The target was a C-type lectin domain-containing protein from Cyprinodon variegatus.

Target sequence: YKIKTFKSLLCAVKILASRLPHINCWFSAKSDLVKRSARCSRGWTPLNGRCFRYIPRPMSWAKAERNCVSMRGNLASVHDIEEYHEIQRLILTSSHEYKETWIGGTDAQEYYHWFWSDGTHFHFTNWCSGEPSNSWNIYGREHCLAINHGQQKCWNDLHCYHRKPSVCAKKGY

Starting minibinder, 71 residues: QLSPMDLEYQKMLKHKAKEESHHQAHLAVIAASGDDDDDDDDELMRRTYAREMAEVRDFENKYKAYKAAQQ

A model of the two together, with the target as the first chain:
Amino acid sequence: YKIKTFKSLLCAVKILASRLPHINCWFSAKSDLVKRSARCSRGWTPLNGRCFRYIPRPMSWAKAERNCVSMRGNLASVHDIEEYHEIQRLILTSSHEYKETWIGGTDAQEYYHWFWSDGTHFHFTNWCSGEPSNSWNIYGREHCLAINHGQQKCWNDLHCYHRKPSVCAKKGY
Amino acid sequence: QLSPMDLEYQKMLKHKAKEESHHQAHLAVIAASGDDDDDDDDELMRRTYAREMAEVRDFENKYKAYKAAQQ
Repeated sequence: YKIKTFKSLLCAVKILASRLPHINCWFSAKSDLVKRSARCSRGWTPLNGRCFRYIPRPMSWAKAERNCVSMRGNLASVHDIEEYHEIQRLILTSSHEYKETWIGGTDAQEYYHWFWSDGTHFHFTNWCSGEPSNSWNIYGREHCLAINHGQQKCWNDLHCYHRKPSVCAKKGY
Repeated sequence: QLSPMDLEYQKMLKHKAKEESHHQAHLAVIAASGDDDDDDDDELMRRTYAREMAEVRDFENKYKAYKAAQQ
């Protein structure tokens, strides 16, 4: 249930509420609606309150993260299965196939402890069976998260120096 | 019945196949891409791949010895 009140429309001047000190009815209902209904710059796709963009140029995970940061975002985090499927649809629409693609997961700071580069909590996972793979040969290995691996199009860990396309995410406006 | 060593061998085989696949995909991207500042990443890839395949070879030798000792 989203609340869009006549009060936000009657108070009308969203930016000017502070200039009308006798009007205490101005409040954040409109700003809450804007948060839930993300607006995105050209080339970005609104999705679950955020804006996403597929970057087809293959590059290392670190370069892909820097590229997203240069556009005021990060490599995408994923927080539920529906969000994962929407990101996969973005990749399919943009590249015409489910390309194996970098997103924001990494265990480079502490092996086997996964983090999202955007700092959000790493709790939802969609690892392929047996992934993240590496009790066999674990010494000193930095790994990064690619999606759309194999026939199952699930998550895989691999060395961060591999070149892959990526998905950036940022807050909307 | 698989022993712990047999199970570790199966994990190594999966790891080997995965790393060989990523290596070939990386080589294909290098062959298709123009020059940029990824030369350091390519050198890191070459060194890491060589080290990992040497570790695979060393484990394969240990596994052969393990199987021979069971006879």

All structures and binding outcomes here are computed predictions, with no experimental measurements behind them.

## Mutant 1: F59I

With F59I introduced, predicted affinity fell below that of the starting design, which remained the reference (the best design so far). Phe59, in the binder's second helix, had rested against target Trp136. The mutant could not be placed confidently on the target, so its contacts were unknown. A flat aromatic ring probably suited the tryptophan better than the shorter, branched isoleucine.

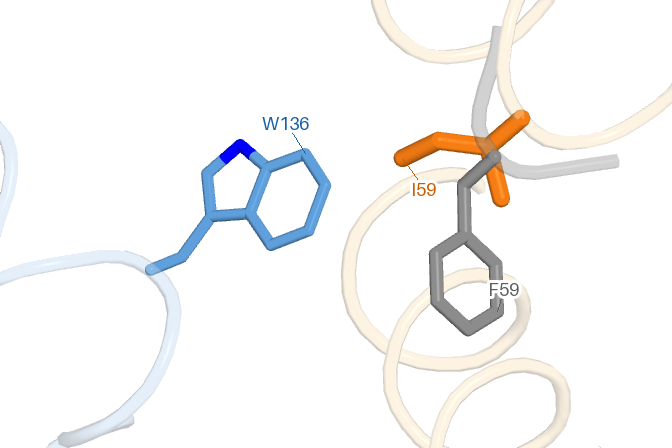
F59I beside target Trp136, with the old side chain gray, the new one orange and the target residue blue. These views use one predicted model apiece and draw its polar contacts as dashes; the description keeps to bonds found in a majority of the models.

## Mutant 2: K18R+L44S+T48K

The combination K18R+L44S+T48K weakened predicted affinity and was dropped. Binder Lys18 had formed salt bridges with target Glu131 and Asp157, and hydrogen bonds to Ser133, Asn156 and the Asp157 backbone. Binder Leu44 and Thr48 had both leaned on target Tyr161, with Thr48 also reaching target His159.

No reliable binding mode emerged. Arginine may have fitted the lysine's polar niche poorly, or the other changes may have spoiled the packing, but their effects could not be separated.

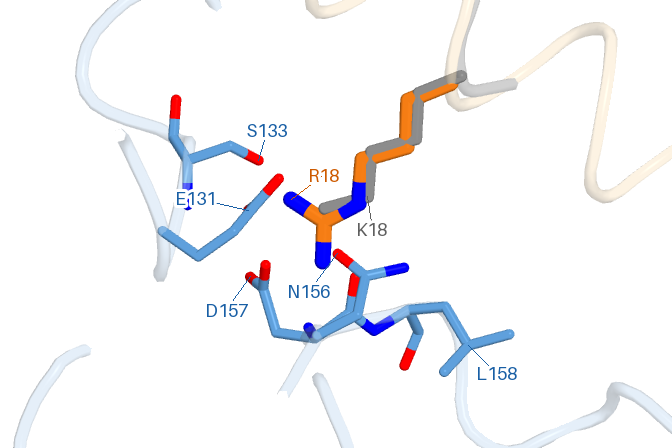
K18R, with the mutant overlaid on the earlier pose, among target Glu131, Ser133, Asn156, Asp157 and Leu158.

## Mutant 3: D38Q

The D38Q mutant's affinity was estimated to be higher than that of the reference, and it became the new reference. Asp38, in the binder's loop, had formed salt bridges with target Lys63 and Arg163, whereas Gln38 only grazed Arg163. Binder Ser33 also lost its hydrogen bond to that arginine.

In exchange, binder Asp39 and Asp41 paired with target Lys63, and Asp41 settled against target Ser60. Removing one charge from this very acidic stretch may have let its neighbours find better positions.

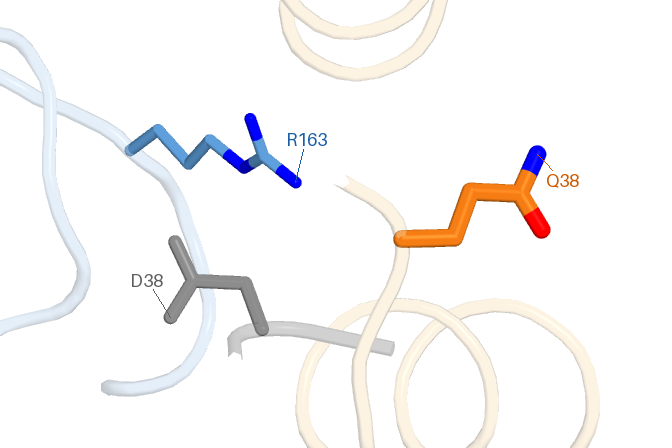
D38Q near target Arg163, with the old binder overlaid on the new pose.

## Mutant 4: D39E

Making D39E sent predicted binding up sharply, so the change joined D38Q in the reference. Asp39, at the start of the binder's second helix, had paired with target Lys63, yet Glu39 held no lasting contact with the target.

The benefit therefore seemed indirect, perhaps from a rearranged loop. Binder Asp36 gained a salt bridge to target Arg163, while binder Gln38 hydrogen-bonded to the backbone of target Pro58 and packed against Met59.

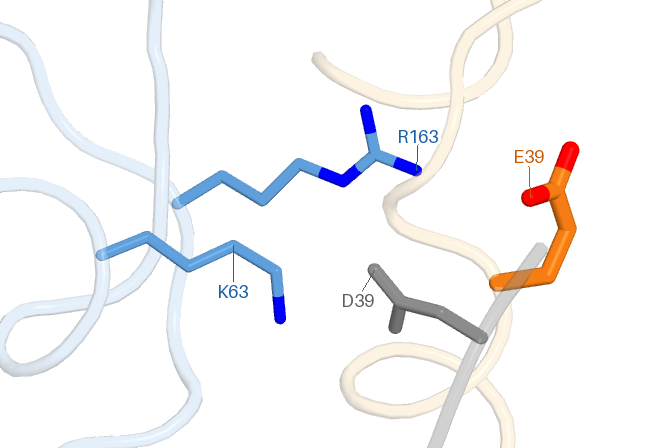
D39E with target Lys63 and Arg163.

## Mutant 5: M12Q+H15F+H26N

With M12Q+H15F+H26N introduced into the first helix, computed affinity rose, and all three changes entered the reference. Binder Gln12 and Phe15 lay against target Trp136, as their predecessors had. Binder His26 had packed against target Tyr161 and His162 and hydrogen-bonded to the latter; Asn26 stayed against His162 and bonded to the target's Arg163 backbone instead.

Binder Ile30 also gained contact with Arg163, while binder His22 lost touch with His162. A more hydrophobic ring beside the tryptophan or the new backbone bond could have helped, but no change was tested alone.

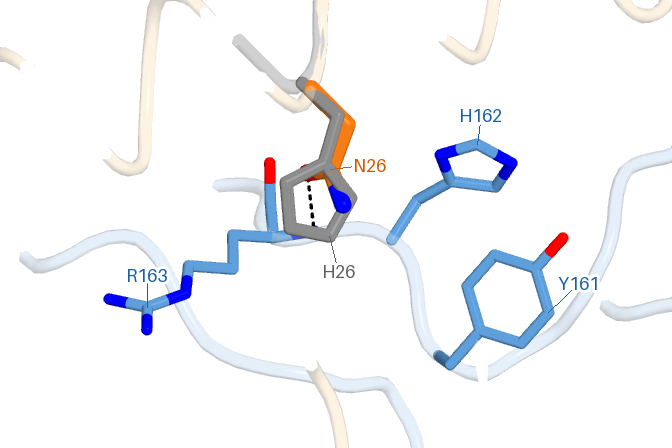
H26N beside target Tyr161, His162 and Arg163.

## Mutant 6: E55K

The charge reversal E55K greatly weakened predicted affinity and was not kept. Glu55, in the binder's second helix, had hydrogen-bonded to target Asn137 and packed against both Asn137 and Tyr139. Lys55 retained only the tyrosine contact.

Binder Glu8 and Gln12 also lost interactions with target Trp136, and a new salt bridge from binder Glu52 to target Arg141 evidently did not compensate. Lysine's side chain cannot accept a hydrogen bond, which may have unsettled this target loop.

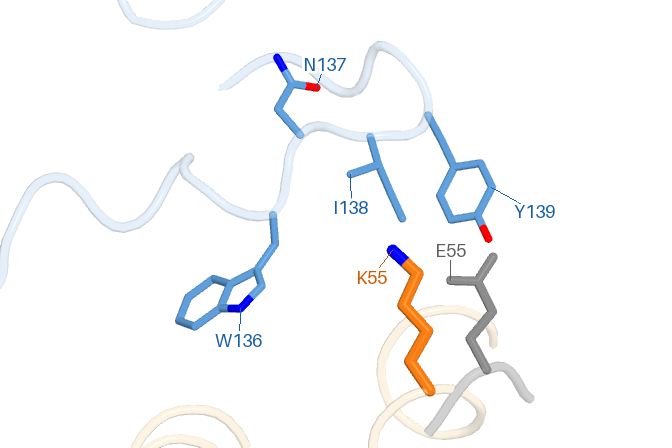
E55K against target Trp136, Asn137, Ile138 and Tyr139.

## Mutant 7: H23Q+N26Y+R51M

The affinity of H23Q+N26Y+R51M was estimated to be far below that of the reference, which stayed in place. Binder His23 had only brushed target His162, and Gln23 made no persistent contact. Binder Tyr26 still lay against His162 but lacked the asparagine's bond to the target's Arg163 backbone.

Binder Arg51 had rested on target Tyr139, whereas Met51 merely skimmed Arg141, and binder Thr48 came away from target Tyr161. Any of these losses could have contributed.

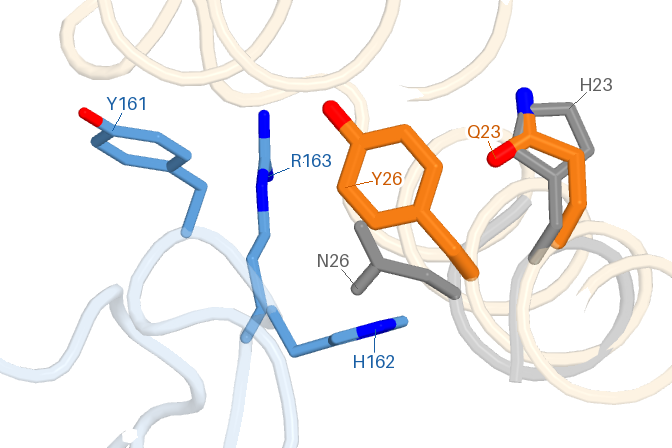
N26Y and H23Q near target Tyr161, His162 and Arg163.

## Mutant 8: N26E+M45Y+R51E

Making N26E+M45Y+R51E sent modelled binding down steeply, and the set was discarded. In the reference, binder Asn26 had engaged target His162 and Arg163, binder Met45 had met target Tyr161, and binder Arg51 had met target Tyr139. The mutant gave no trustworthy complex, leaving it unclear whether the added negative charge, the bulkier ring or both were responsible.

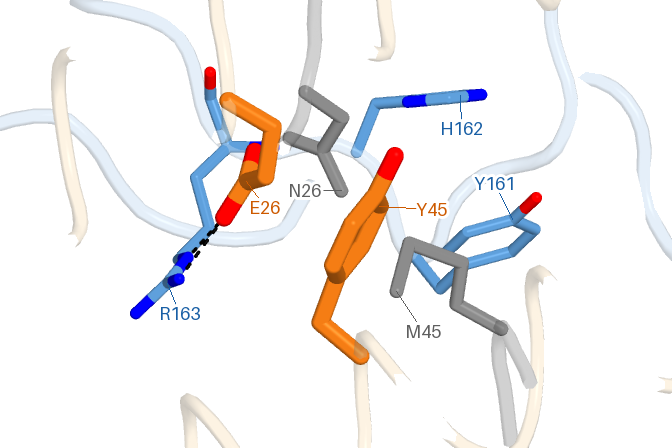
N26E and M45Y with target Tyr161, His162 and Arg163.

## Mutant 9: M45E

With M45E introduced alone, predicted affinity fell a long way, so the reference kept Met45. This second-helix residue had laid its flexible, nonpolar side chain against target Tyr161. The mutant's placement was too uncertain to read contacts from, but pressing a carboxylate against an aromatic ring would probably cost hydration and return little.

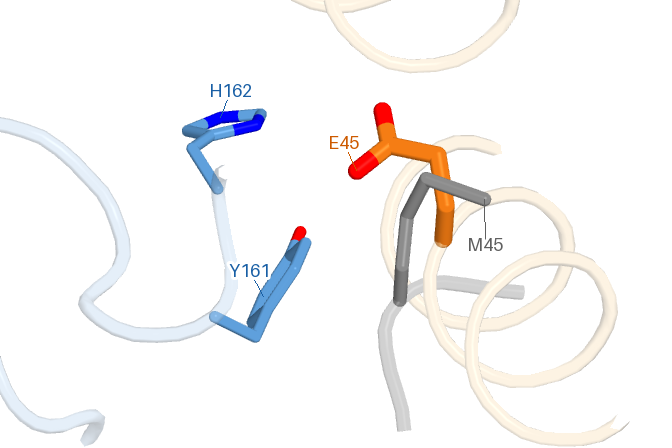
M45E next to target Tyr161 and His162.

## Mutant 10: E52I

The E52I change severely weakened computed affinity and was left out. Glu52, in the binder's second helix, had both touched target His159 and hydrogen-bonded to it. Ile52 packed against His159 and Tyr161 but could not supply that bond.

The first helix's contacts changed too: binder Glu19 gained bonds to target Tyr161 and His162, while binder Glu8 and His22 lost theirs to target Trp136 and Asn156, respectively. Extra packing apparently could not replace a polar partner for His159.

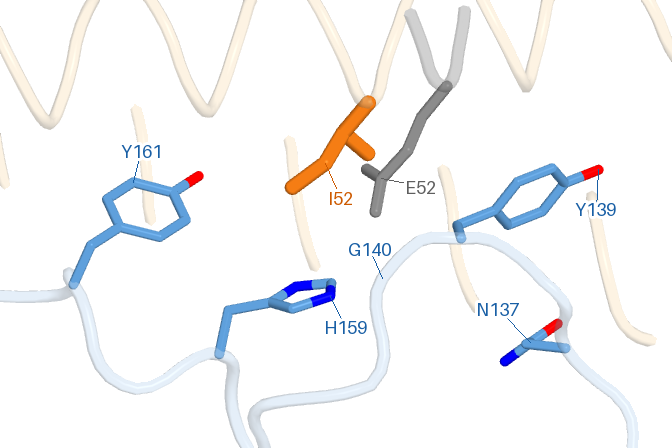
E52I among target Asn137, Tyr139, Gly140, His159 and Tyr161.

## Mutant 11: E8Y

The E8Y mutant's affinity was estimated to be lower than the reference's, so Glu8 stayed. This first-helix glutamate had hydrogen-bonded to target Trp136, and Tyr8 packed against the same residue instead. Binder Val56 and Phe59 lost their contacts with the tryptophan, although binder Phe15 reached target Tyr139. The new ring may have competed with the partners Trp136 already had.

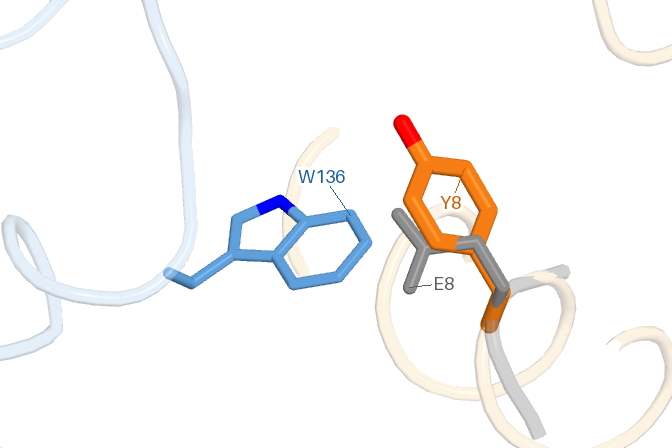
E8Y beside target Trp136.

## Mutant 12: D41Y

Making D41Y lowered predicted binding substantially, and the reference was unchanged. Asp41, early in the binder's second helix, had a hydrogen bond to target Ser60 and a salt bridge to Lys63. Tyr41 spread across target Ser60, Lys63 and Tyr161 but made neither polar interaction, and binder Asp40 lost its own bridge to Lys63. This patch seemed to suit a small acid better than a large ring.

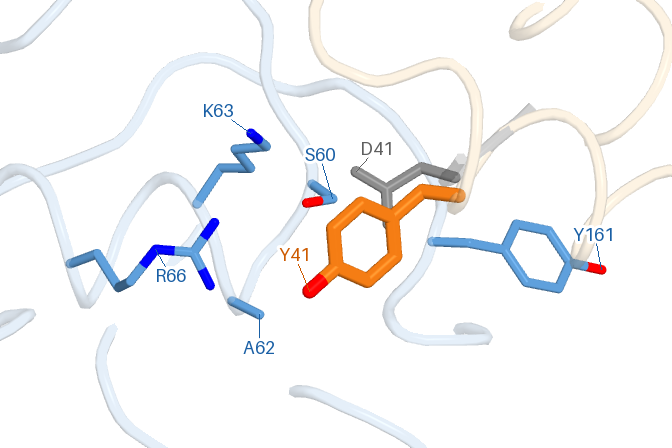
D41Y with target Ser60, Ala62, Lys63, Arg66 and Tyr161.

## Mutant 13: K11Y

With K11Y introduced, modelled affinity dropped sharply, and the change was rejected. Lys11, in the binder's first helix, had made only glancing contact with target Trp136, and no dependable pose was found for the mutant. The contacts did not explain so large a loss.

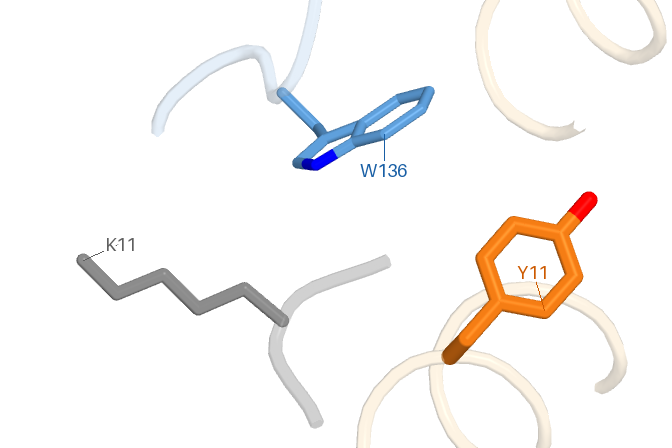
K11Y near target Trp136, with the mutant overlaid on the earlier pose.

## Mutant 14: D42Q

The D42Q change cut predicted affinity heavily and was not carried forward. Asp42, in the binder's second helix, had formed a salt bridge with target Arg163, which neutral Gln42 hardly reached. Packing of binder Asp41 on target Ser60 and of binder Phe59 on target Trp136 was also lost. The same substitution had helped at position 38, suggesting that the position of an acid mattered more than total charge.

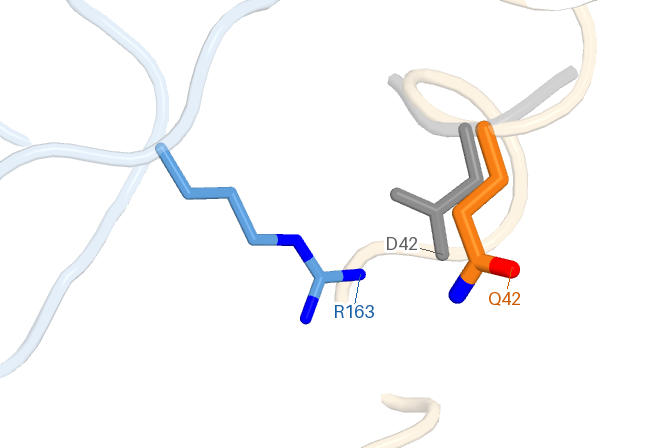
D42Q beside target Arg163.

## Mutant 15: H22Y

The H22Y mutant's affinity was estimated to be close to that of the reference, which was retained. His22, in the binder's first helix, had hydrogen-bonded to target Asn156 and rested on Leu158. Tyr22 preserved both interactions and added hydrogen bonds and packing with target Glu100 and His149. The cost of stripping water from those polar groups may have offset the gain.

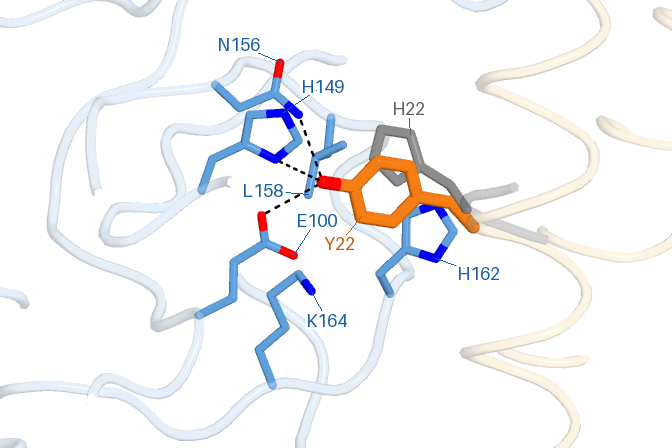
H22Y among target Glu100, His149, Asn156, Leu158, His162 and Lys164.

## The best design and what the predictions favored

The best design was mutant 5, carrying M12Q+H15F+H26N+D38Q+D39E, and it was predicted to bind far better than the starting design.

Final sequence: QLSPMDLEYQKQLKFKAKEESHHQANLAVIAASGDDDQEDDDELMRRTYAREMAEVRDFENKYKAYKAAQQ

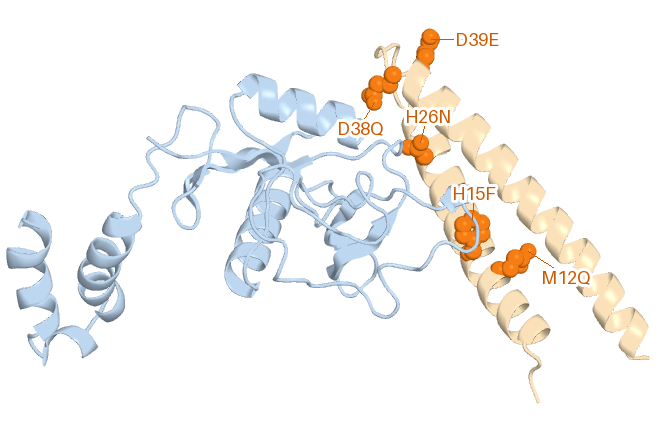
The whole final complex, with the target pale blue, the binder pale orange and side chains that differ from the start as orange spheres.

Around target Trp136, the predictions favored an aromatic ring at binder position 59 and a hydrogen-bond acceptor at 8, with Gln12, Phe15 and Val56 completing the packing. Against target Tyr161 they favored nonpolar binder Met45, accompanied by Leu44 and Thr48.

They also favored precisely placed binder acids: Asp41 for target Ser60 and Lys63, Asp42 for Arg163, Glu52 for His159 and Glu55 for Asn137. Around the binder's loop, neutral Gln38 and the longer Glu39 each did better than aspartate. Binder Lys18, between target Glu131 and Asp157, and binder Asn26, at the target's Arg163 backbone, looked worth keeping, though neither was changed alone. Binder position 22 accepted histidine or tyrosine.

The changes to avoid, by these predictions, were replacing those acids with neutral or positive side chains, putting an acid at 45, and adding tyrosine at 8 or 11. Touching more of the target did not by itself improve predicted binding.